# Shaping an antibody against ClpS

The target is ClpS from Herpetosiphon, an adapter protein that delivers substrates to the ATP-dependent Clp protease. The site spans helices and adjoining loops, where hydrophobic side chains lie among several acidic ones.

Target sequence: MNTRRDVATAEPQTTTDVELDFITLSDEELEKPYRVILQNDDITPMEVVVWVLEKVFEQSFEQAKRIMIEAHVKGHALVTILPFKEASARVYSAQSRARDMGFPLVLFLEPDF

Starting antibody Fv: VH: QVQLQESGPGLVKPSETLSLTCTVSGFSLRTSALHWVRQAPGKGLEWLGVIYHNGFEFYNTPFTSRLTISVDTSKNQFSLKLSSVTAADTAVYYCARQNENAIDHWGQGTLVTVSS VL: EIVLTQSPDFQSVTPKEKVTITCRASQSVNYVLHWYQQKPDQSPKLLIKHASQLVSGIPSRFSGSGSGTDFTLTINSLEAEDAATYYCQQAKKFPYTFGQGTKLEIK

Structure prediction before any mutation:
């Protein structure tokens, strides 16, 4: 039975730690593999997308270019597979870098289990 | 209040380096980018390049070997250096602020003439 | 590189008339297309961002439309102060590019 759970893109909490106290993930859950998915958007320049994939997800230039083209053509693309803790941190970093440049870049996570 | 002011020599000799400074105020460099755009007399606008405080930069293709854009955030200053200039580089040079993905404020421009 | 071609290059217009300027992109820029006004001896001024979003402080007689490759700037009732050169500019792909400009003069 292949069951997938929807996992929201990791975002920093701006409220108190009360919400985090209700959701405590075990070390095993933090290490489960997740697919990092790039979603296409109509505003972010392709060169910025490539730059973010290189800087944050350590993709080579050619790999980042292929991922960006796939997202442009198909609406989304797989970037890489990482443990949940690392995937969440890198998604947050990528979106923050894009927001610092004024772009609405979106990535999200899907279970790879 | 957003302000941008270009400065530098108005006359540069052929083969030398054109060097300009843009002093900025009234906005956060963290969420903004600075562009350089030029306009030859009687001609249209030509985009030269961009720099973001986070290290992203991009230069227009004809200028990739001659153009350097840099930022000194402690001085609120951006710099442009264009090497090996010719008469074709005579233009009004503008610095301009991008907020989000639109260039929404421009400096007054400074004319640079390349002449012997 | 994305080439933007404006039409017309020049237009002489009577006050209160409707003016339409077009911009055609050599490839799709979705809606990441901006319009600027440049009066003689002045810096460019942003009028419309993202094809159709009027910038705060710009008179409502200005409007923009289009997406993909075909865009239009409209001045619904021309005022004398609108005599200027107008540029479209795409920000979808580096390098950013401008159209060649459309000069409007008042008859």
């Amino acid at each position: 039975m292949n069951t997938r759970r929807d996992v929201a893109t990791a975002e920093p909490q701006t409220t108190t730690d009360v919400e985090l106290d209700f959701i405590t993930l075990s070390d095993e859950e933090l290490e489960k593999p997740y697919r990092v998915i790039l979603q296409n958007d109509d505003i972010t320049p392709m060169e910025v997308v490539v730059w973010v994939l290189e800087k944050v997800f350590e993709q080579s230039f050619e790999q980042a270019k292929r991922i960006m083209i796939e997202a442009h053509v198909k609406g989304h693309a797989l970037v890489t597979i990482l443990p949940f803790k690392e995937a969440s941190a890198r998604v947050y970093s990528a979106q923050s870098r894009a927001r610092d440049m004024g772009f609405p870049l979106v990535l999200f996570l899907e279970p790879d289990f | 209040q957003v302000q941008l002011q270009e400065s530098g020599p108005g006359l540069v000799k052929p083969s030398e380096t054109l060097s300009l400074t843009c002093t900025v105020s009234g906005f956060s460099l963290r969420t903004s980018a600075l562009h350089w755009v030029r306009q030859a007399p009687g001609k249209g606008l030509e985009w030269l390049g961009v720099i973001y405080h986070n290290g992203f930069e991009f230069y227009n293709t004809p200028f990739t070997s001659r153009l350097t854009i840099s930022v000194d955030t402690s001085k609120n200053q951006f710099s442009l250096k264009l090497s090996s200039v010719t008469a074709a580089d005579t233009a009004v040079y503008y610095c301009a602020r991008q907020n989000e993905n639109a260039i929404d404020h421009w400096g007054q421009g400074t004319l640079v003439t390349v002449s012997s | 590189e994305i080439v933007l071609t404006q039409s017309p290059d020049f237009q002489s217009v009577t006050p209160k008339e409707k003016v339409t300027i077009t911009c055609r992109a050599s490839q799709s820029v979705n809606y990441v297309l901006h319009w600027y006004q440049q009066k003689p001896d002045q810096s460019p001024k942003l009028l419309i961002k993202h094809a159709s979003q009027l910038v705060s402080g710009i008179p409502s007689r200005f409007s923009g439309s289009g997406s993909g490759t075909d865009f239009t700037l409209t001045i619904n009732s021309l005022e004398a102060e609108d005599a200027a050169t107008y540029y479209c500019q795409q920000a979808k792909k580096f390098p950013y590019t401008f159209g060649q400009g459309t000069k409007l003069e008042i008859k």

On the target, the helices supply M46, E47, V48, W51, R97, D100 and M101, and the loops supply D42 through P45, G102 and F103. Antibody residues are marked VH or VL and numbered sequentially along each chain; unmarked residues belong to ClpS. All structures and outcomes here are computed, and none has been checked by experiment. Each step is compared with the reference, the best design so far.

## Step 1: VL F94R

Q: What happens when arginine replaces this CDR-L3 phenylalanine?

A: VL F94R ranks far worse. The original ring rests against P45 and E47, with a backbone hydrogen bond to E47. The variant cannot be placed reliably, which suggests that the ring's packing matters more than a positive charge here.

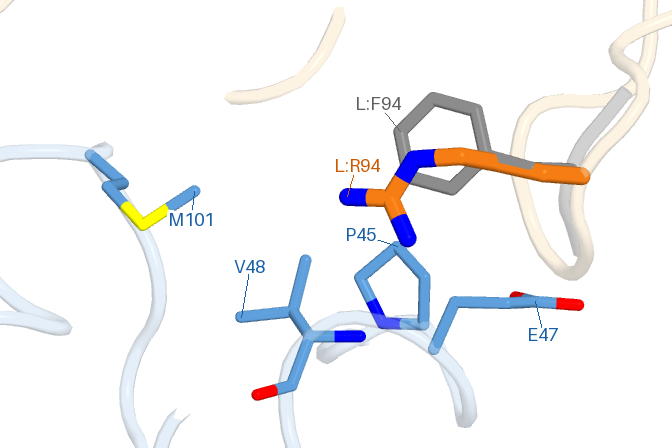
VL F94R overlaid on the earlier pose near P45, E47, V48 and M101, with the old side chain gray, the new orange and target residues blue. In every panel, a dashed line is a polar contact in that particular model; the text follows the consensus of the predictions, so the two can differ.

## Step 2: VH F58Y

Q: Does adding a hydroxyl to this CDR-H2 ring matter?

A: With VH F58Y, predicted binding is essentially unchanged. Either ring lies against E47. VH N54 gains a hydrogen bond to the R97 backbone without evident benefit, and the reference stays.

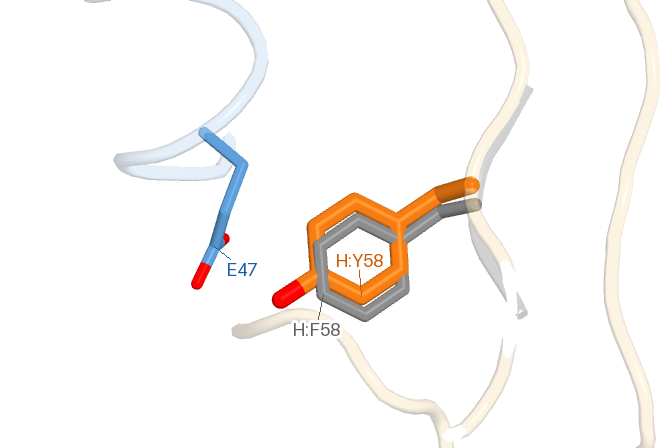
VH F58Y beside target E47.

## Step 3: VH F58N

Q: What if that ring becomes a small amide?

A: VH F58N is predicted to be harmless, though it is not kept. Asparagine only grazes E47, so aromatic packing here appears dispensable.

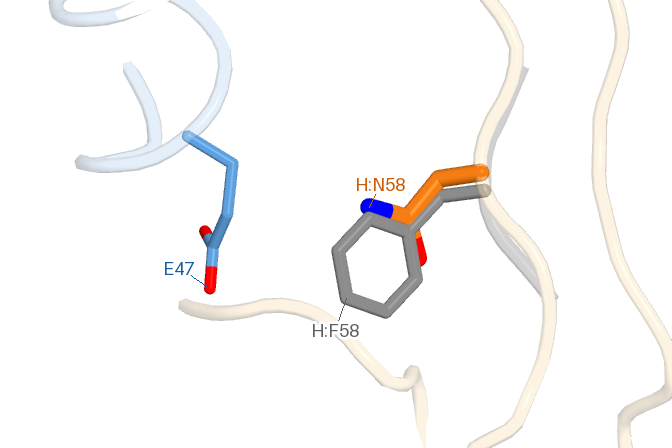
VH F58N beside target E47.

## Step 4: VH E100W

Q: How does tryptophan fare in place of this CDR-H3 glutamate?

A: VH E100W is far inferior by the score. Glutamate just brushes M101 and G102, and tryptophan leaves no dependable model of the complex. There may be too little room for its rigid rings.

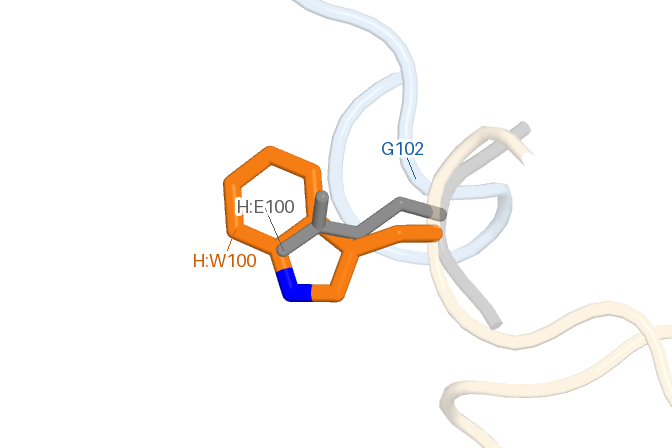
VH E100W overlaid on the earlier pose near target G102.

## Step 5: VH R30S

Q: What follows from shortening this CDR-H1 arginine to serine?

A: VH R30S ranks about the same, and the reference keeps arginine. The salt bridge to D100 disappears, so it seems to contribute little, as is common for ion pairs exposed to water.

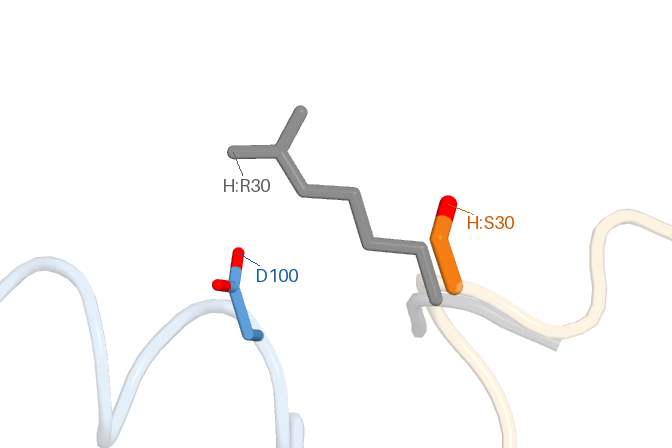
VH R30S beside target D100.

## Step 6: VH F58D

Q: How does aspartate compare with phenylalanine in CDR-H2?

A: VH F58D is predicted to bind more weakly, and its placement is uncertain. Since the similarly sized asparagine is tolerated, repulsion from E47 is a likelier cause than losing the ring's contact with it.

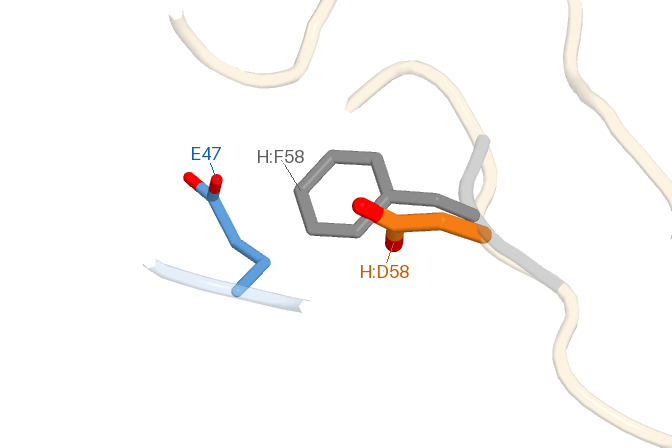
VH F58D beside target E47.

## Step 7: VL A91Y

Q: What if this CDR-L3 alanine grows into tyrosine?

A: VL A91Y ranks worse. Alanine makes only glancing contact with I43 and P45, and the variant has no trustworthy arrangement on ClpS. The ring may crowd the interface.

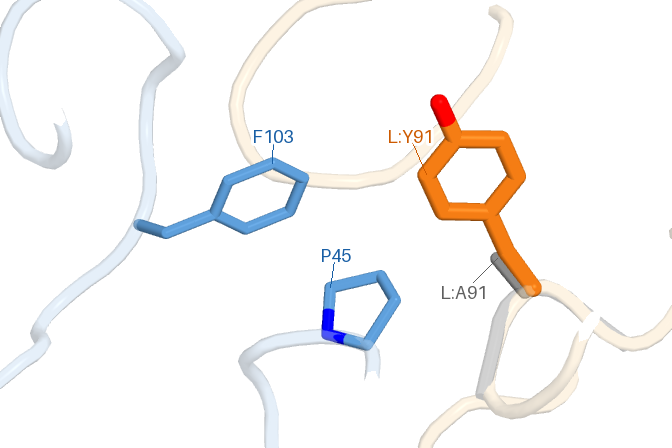
VL A91Y overlaid on the earlier pose near target P45 and F103.

## Step 8: VH E100K

Q: What does reversing this CDR-H3 charge do?

A: VH E100K leaves predicted binding about level and is not adopted. Lysine skims M101 and G102 as glutamate does, although VH N101 loses its packing against F103. Tolerance of either charge points to shape as tryptophan's likely problem.

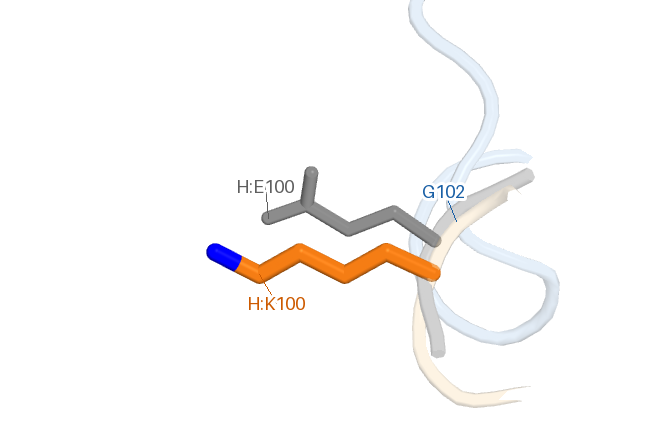
VH E100K beside target G102.

## Step 9: VL K93R

Q: Does exchanging one positive residue for another in CDR-L3 make a difference?

A: VL K93R is predicted to bind more tightly and becomes the reference. Lysine scarcely reaches E47, whereas arginine forms a salt bridge with it and packs against both M46 and E47. Its longer reach and flat guanidinium group probably suit this acidic patch of helix.

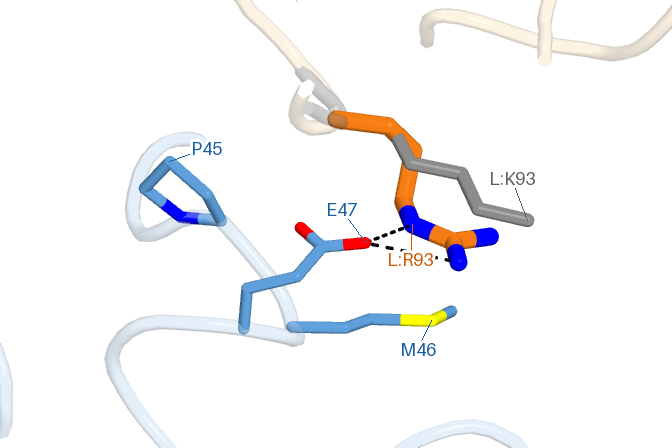
VL K93R with target P45, M46 and E47.

## Step 10: VH N101T

Q: What comes of trading this CDR-H3 asparagine for threonine?

A: VH N101T ranks better and is carried forward. Asparagine leans on I43, while threonine meets F103, which VH Y52 stops contacting. VL V32 now packs against I43, and VL K92 against D42, with a hydrogen bond to the T44 backbone. Threonine's methyl group may suit the aromatic ring and let VL settle onto its target loop.

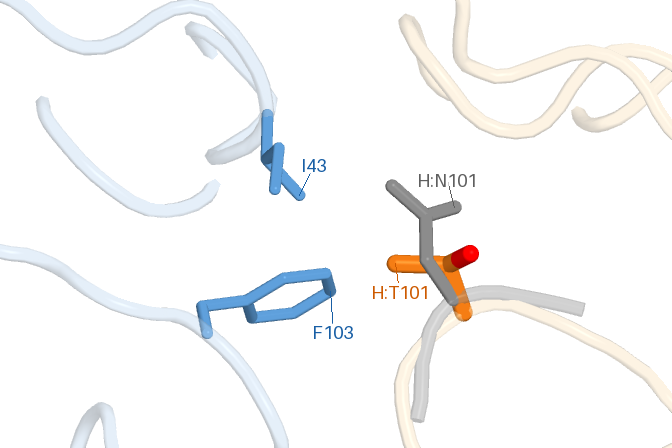
VH N101T with target I43 and F103.

## Step 11: VH Q98F

Q: How does phenylalanine do in place of this CDR-H3 glutamine?

A: VH Q98F roughly ties with the reference and is set aside. Glutamine lightly touches M101 and F103, but the ring finds no consistent partner. Changes elsewhere may cancel: VL H50 gains I43, VH T101 loses F103, VL K92 loses D42, and VL N30 shifts its hydrogen bond off the backbone of D42 to the side chain.

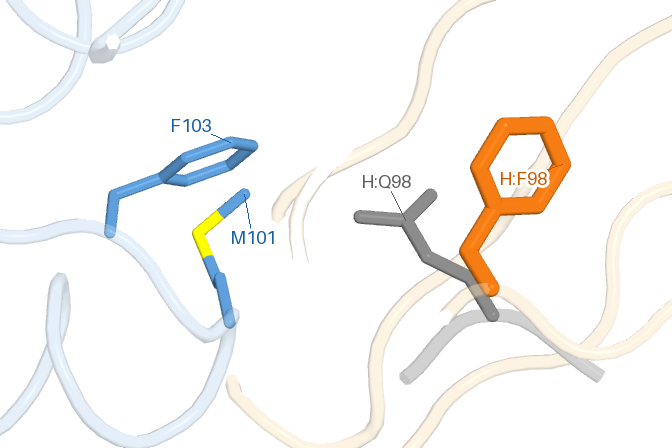
VH Q98F with target M101 and F103.

## Step 12: VH Q98I + VH E100N + VL F94K

Q: What happens when CDR-H3 and CDR-L3 change together?

A: Predicted binding is greatly reduced by VH Q98I + VH E100N + VL F94K, and no reliable complex emerges. The original VH residues hardly engage ClpS, whereas VL F94 covers P45, E47 and V48. Step 1 makes the lost ring a suspect, but these replacements cannot be separated.

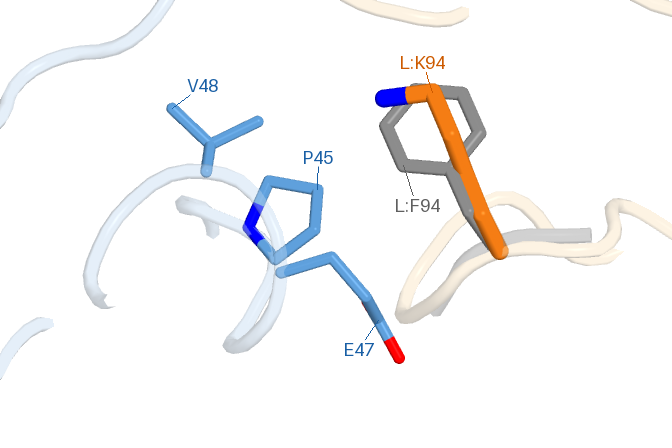
VL F94K overlaid on the earlier pose near target P45, E47 and V48.

## Step 13: VH S32H

Q: What does histidine do in place of this CDR-H1 serine?

A: VH S32H is predicted to be helpful and joins the reference. Serine grazes D100, and histidine has no lasting target contact. However, VH Q98 gains a hydrogen bond to the M101 backbone, so the effect may be indirect, through the positioning of CDR-H3.

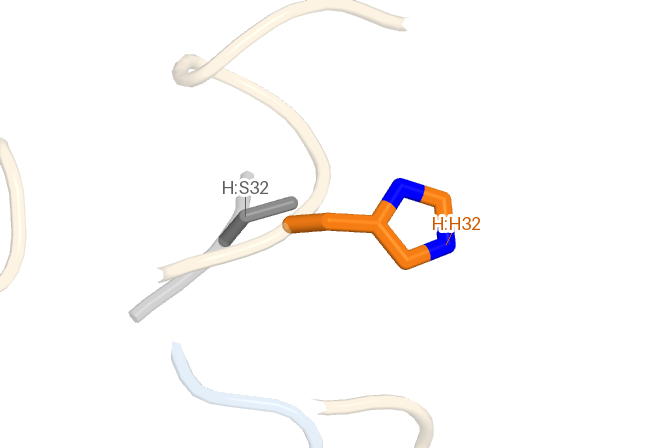
VH S32H, with no target residue near enough to draw.

## Step 14: VH Y52W + VH N54A + VL R93W

Q: How do two tryptophans and an alanine fare across CDR-H2 and CDR-L3?

A: VH Y52W + VH N54A + VL R93W ranks far worse. VH W52 keeps M101 and adds F103 packing and a hydrogen bond to the M101 backbone, while VL K92 gains one to the D41 backbone. But VH A54 retains only M101, giving up W51 and the R97 backbone bond, and VL W93 keeps M46 but forfeits E47. VH Q98 and VH T101 also lose their holds on M101 and F103. The losses apparently outweigh the gains.

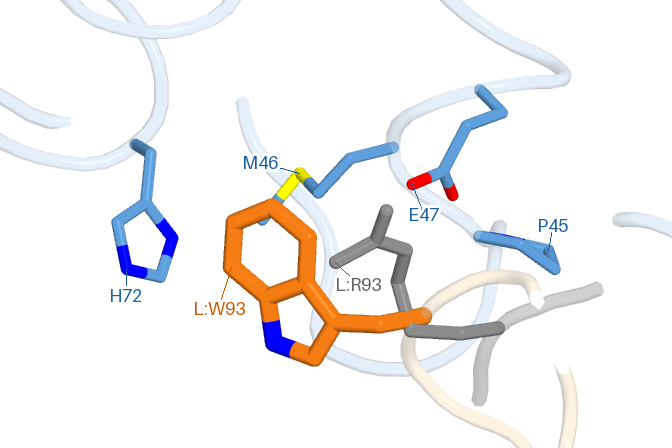
VL R93W with target P45, M46, E47 and H72.

## Step 15: VH A33G + VL Q53E + VL Y96F

Q: What about modest replacements in CDR-H1, CDR-L2 and CDR-L3?

A: VH A33G + VL Q53E + VL Y96F is superior by the score, and all three are kept. Of the old residues, only VL Y96 even brushes ClpS, at F103, and none of the new ones touches it consistently. The contacts do not explain the gain, and no single replacement can be credited.

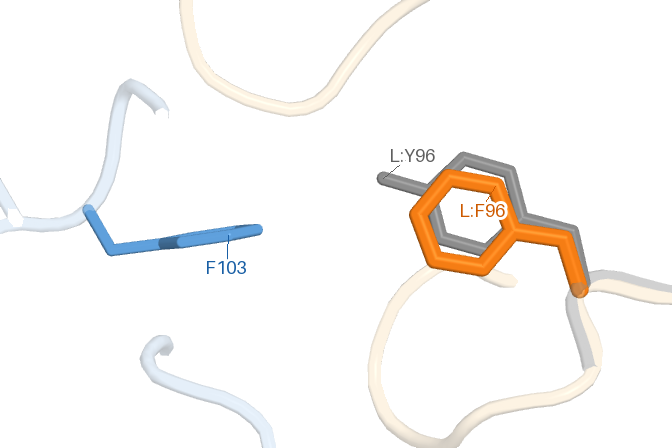
VL Y96F beside target F103.

## Step 16: VL N30H

Q: How does histidine compare with this CDR-L1 asparagine?

A: VL N30H ranks about equally, so asparagine stays. Both pack against D42, with asparagine hydrogen bonding to its backbone and histidine to its side chain. VL K92 loses its bond to the T44 backbone at little apparent cost.

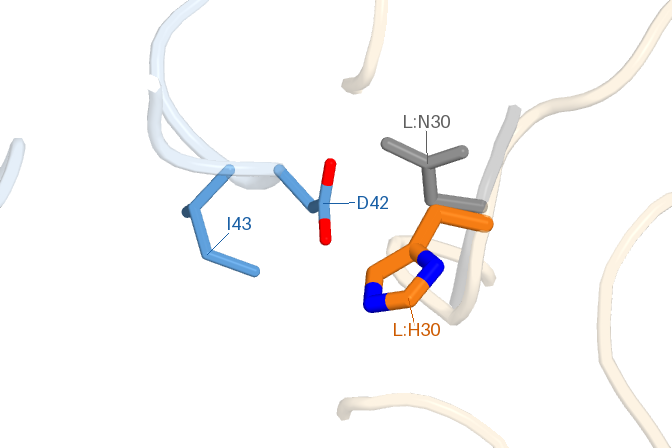
VL N30H with target D42 and I43.

## Step 17: VH Y52W + VH N54D + VL R93M

Q: What if CDR-H2 takes tryptophan and aspartate while CDR-L3 takes methionine?

A: VH Y52W + VH N54D + VL R93M is predicted to bind much more weakly. VH W52 adds F103 to its M101 contact. VH D54 keeps W51 but trades M101 and the R97 backbone bond for a salt bridge with R97. VL M93 scarcely meets M46 and E47, and VH Q98 loses its bond to M101. As in step 14, the missing E47 salt bridge is a plausible cause, though not an isolated one.

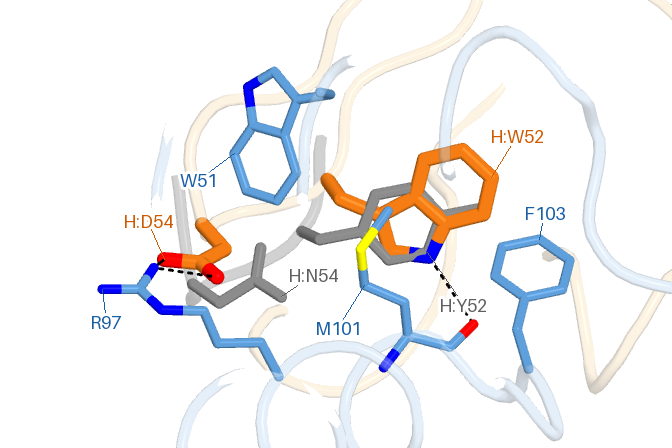
VH N54D + VH Y52W with target W51, R97, M101 and F103.

## Step 18: VH T31I + VL Y31W + VL F94V

Q: What do hydrophobic replacements in CDR-H1, CDR-L1 and CDR-L3 bring?

A: VH T31I + VL Y31W + VL F94V is predicted to be very harmful, leaving the antibody's placement unresolved. In the reference, VH T31 skims D100, VL Y31 rests on I43, and VL F94 lies against P45 and E47. Valine may be too small to stand in for that ring, although the other replacements could contribute.

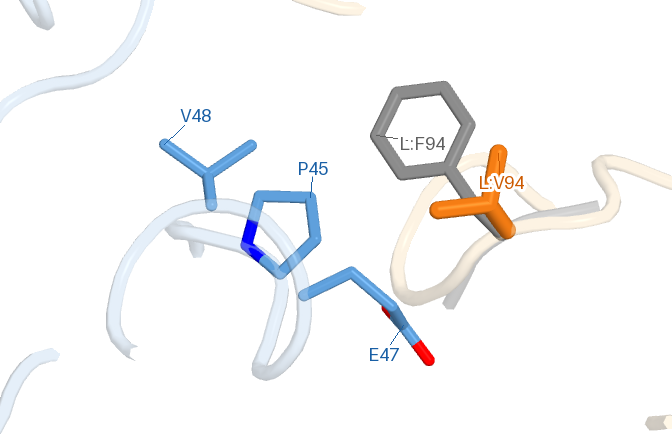
VL F94V overlaid on the earlier pose near target P45, E47 and V48.

## The resulting design

The best design comes from step 15 and ranks far better than the start, with a confidently predicted interface. It carries VH S32H + VH A33G + VH N101T + VL Q53E + VL K93R + VL Y96F.

Final sequence: VH: QVQLQESGPGLVKPSETLSLTCTVSGFSLRTHGLHWVRQAPGKGLEWLGVIYHNGFEFYNTPFTSRLTISVDTSKNQFSLKLSSVTAADTAVYYCARQNETAIDHWGQGTLVTVSS VL: EIVLTQSPDFQSVTPKEKVTITCRASQSVNYVLHWYQQKPDQSPKLLIKHASELVSGIPSRFSGSGSGTDFTLTINSLEAEDAATYYCQQAKRFPFTFGQGTKLEIK

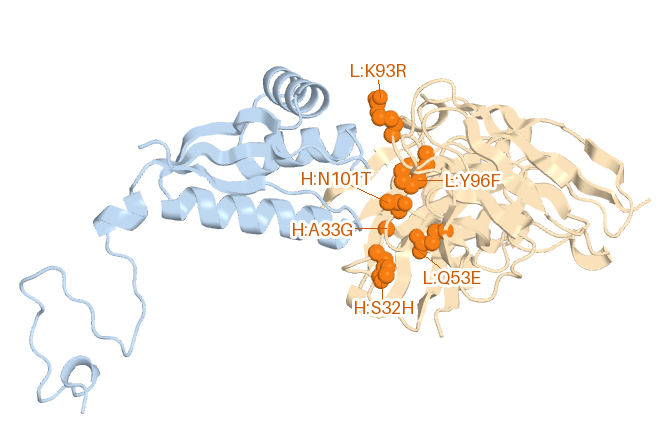
The final complex, with ClpS pale blue, the antibody pale orange and side chains that differ from the start as orange spheres.

## What ClpS wants from a binder

The predictions favor phenylalanine at VL 94 against P45 and E47, beside an arginine at VL 93 that pairs with E47. VL N30, Y31, V32 and K92 hold the target loop from D42 to T44 through packing and backbone hydrogen bonds.

Around M101, the favored design uses the aromatic VH Y52 and VH F56, the latter also covering E47, V48 and W51. The amides of VH N54 and VH Q98 bond to the target backbone, and threonine at VH 101 meets F103. Histidine at VH 32 appears to help indirectly.

The predictions tolerate serine at VH 30, tyrosine or asparagine at VH 58, and either charge at VH 100. They disfavor aspartate at VH 58 near E47, large rings at VH 100 or VL 91, and combinations that give up VL F94 or VL R93, even when new contacts appear elsewhere.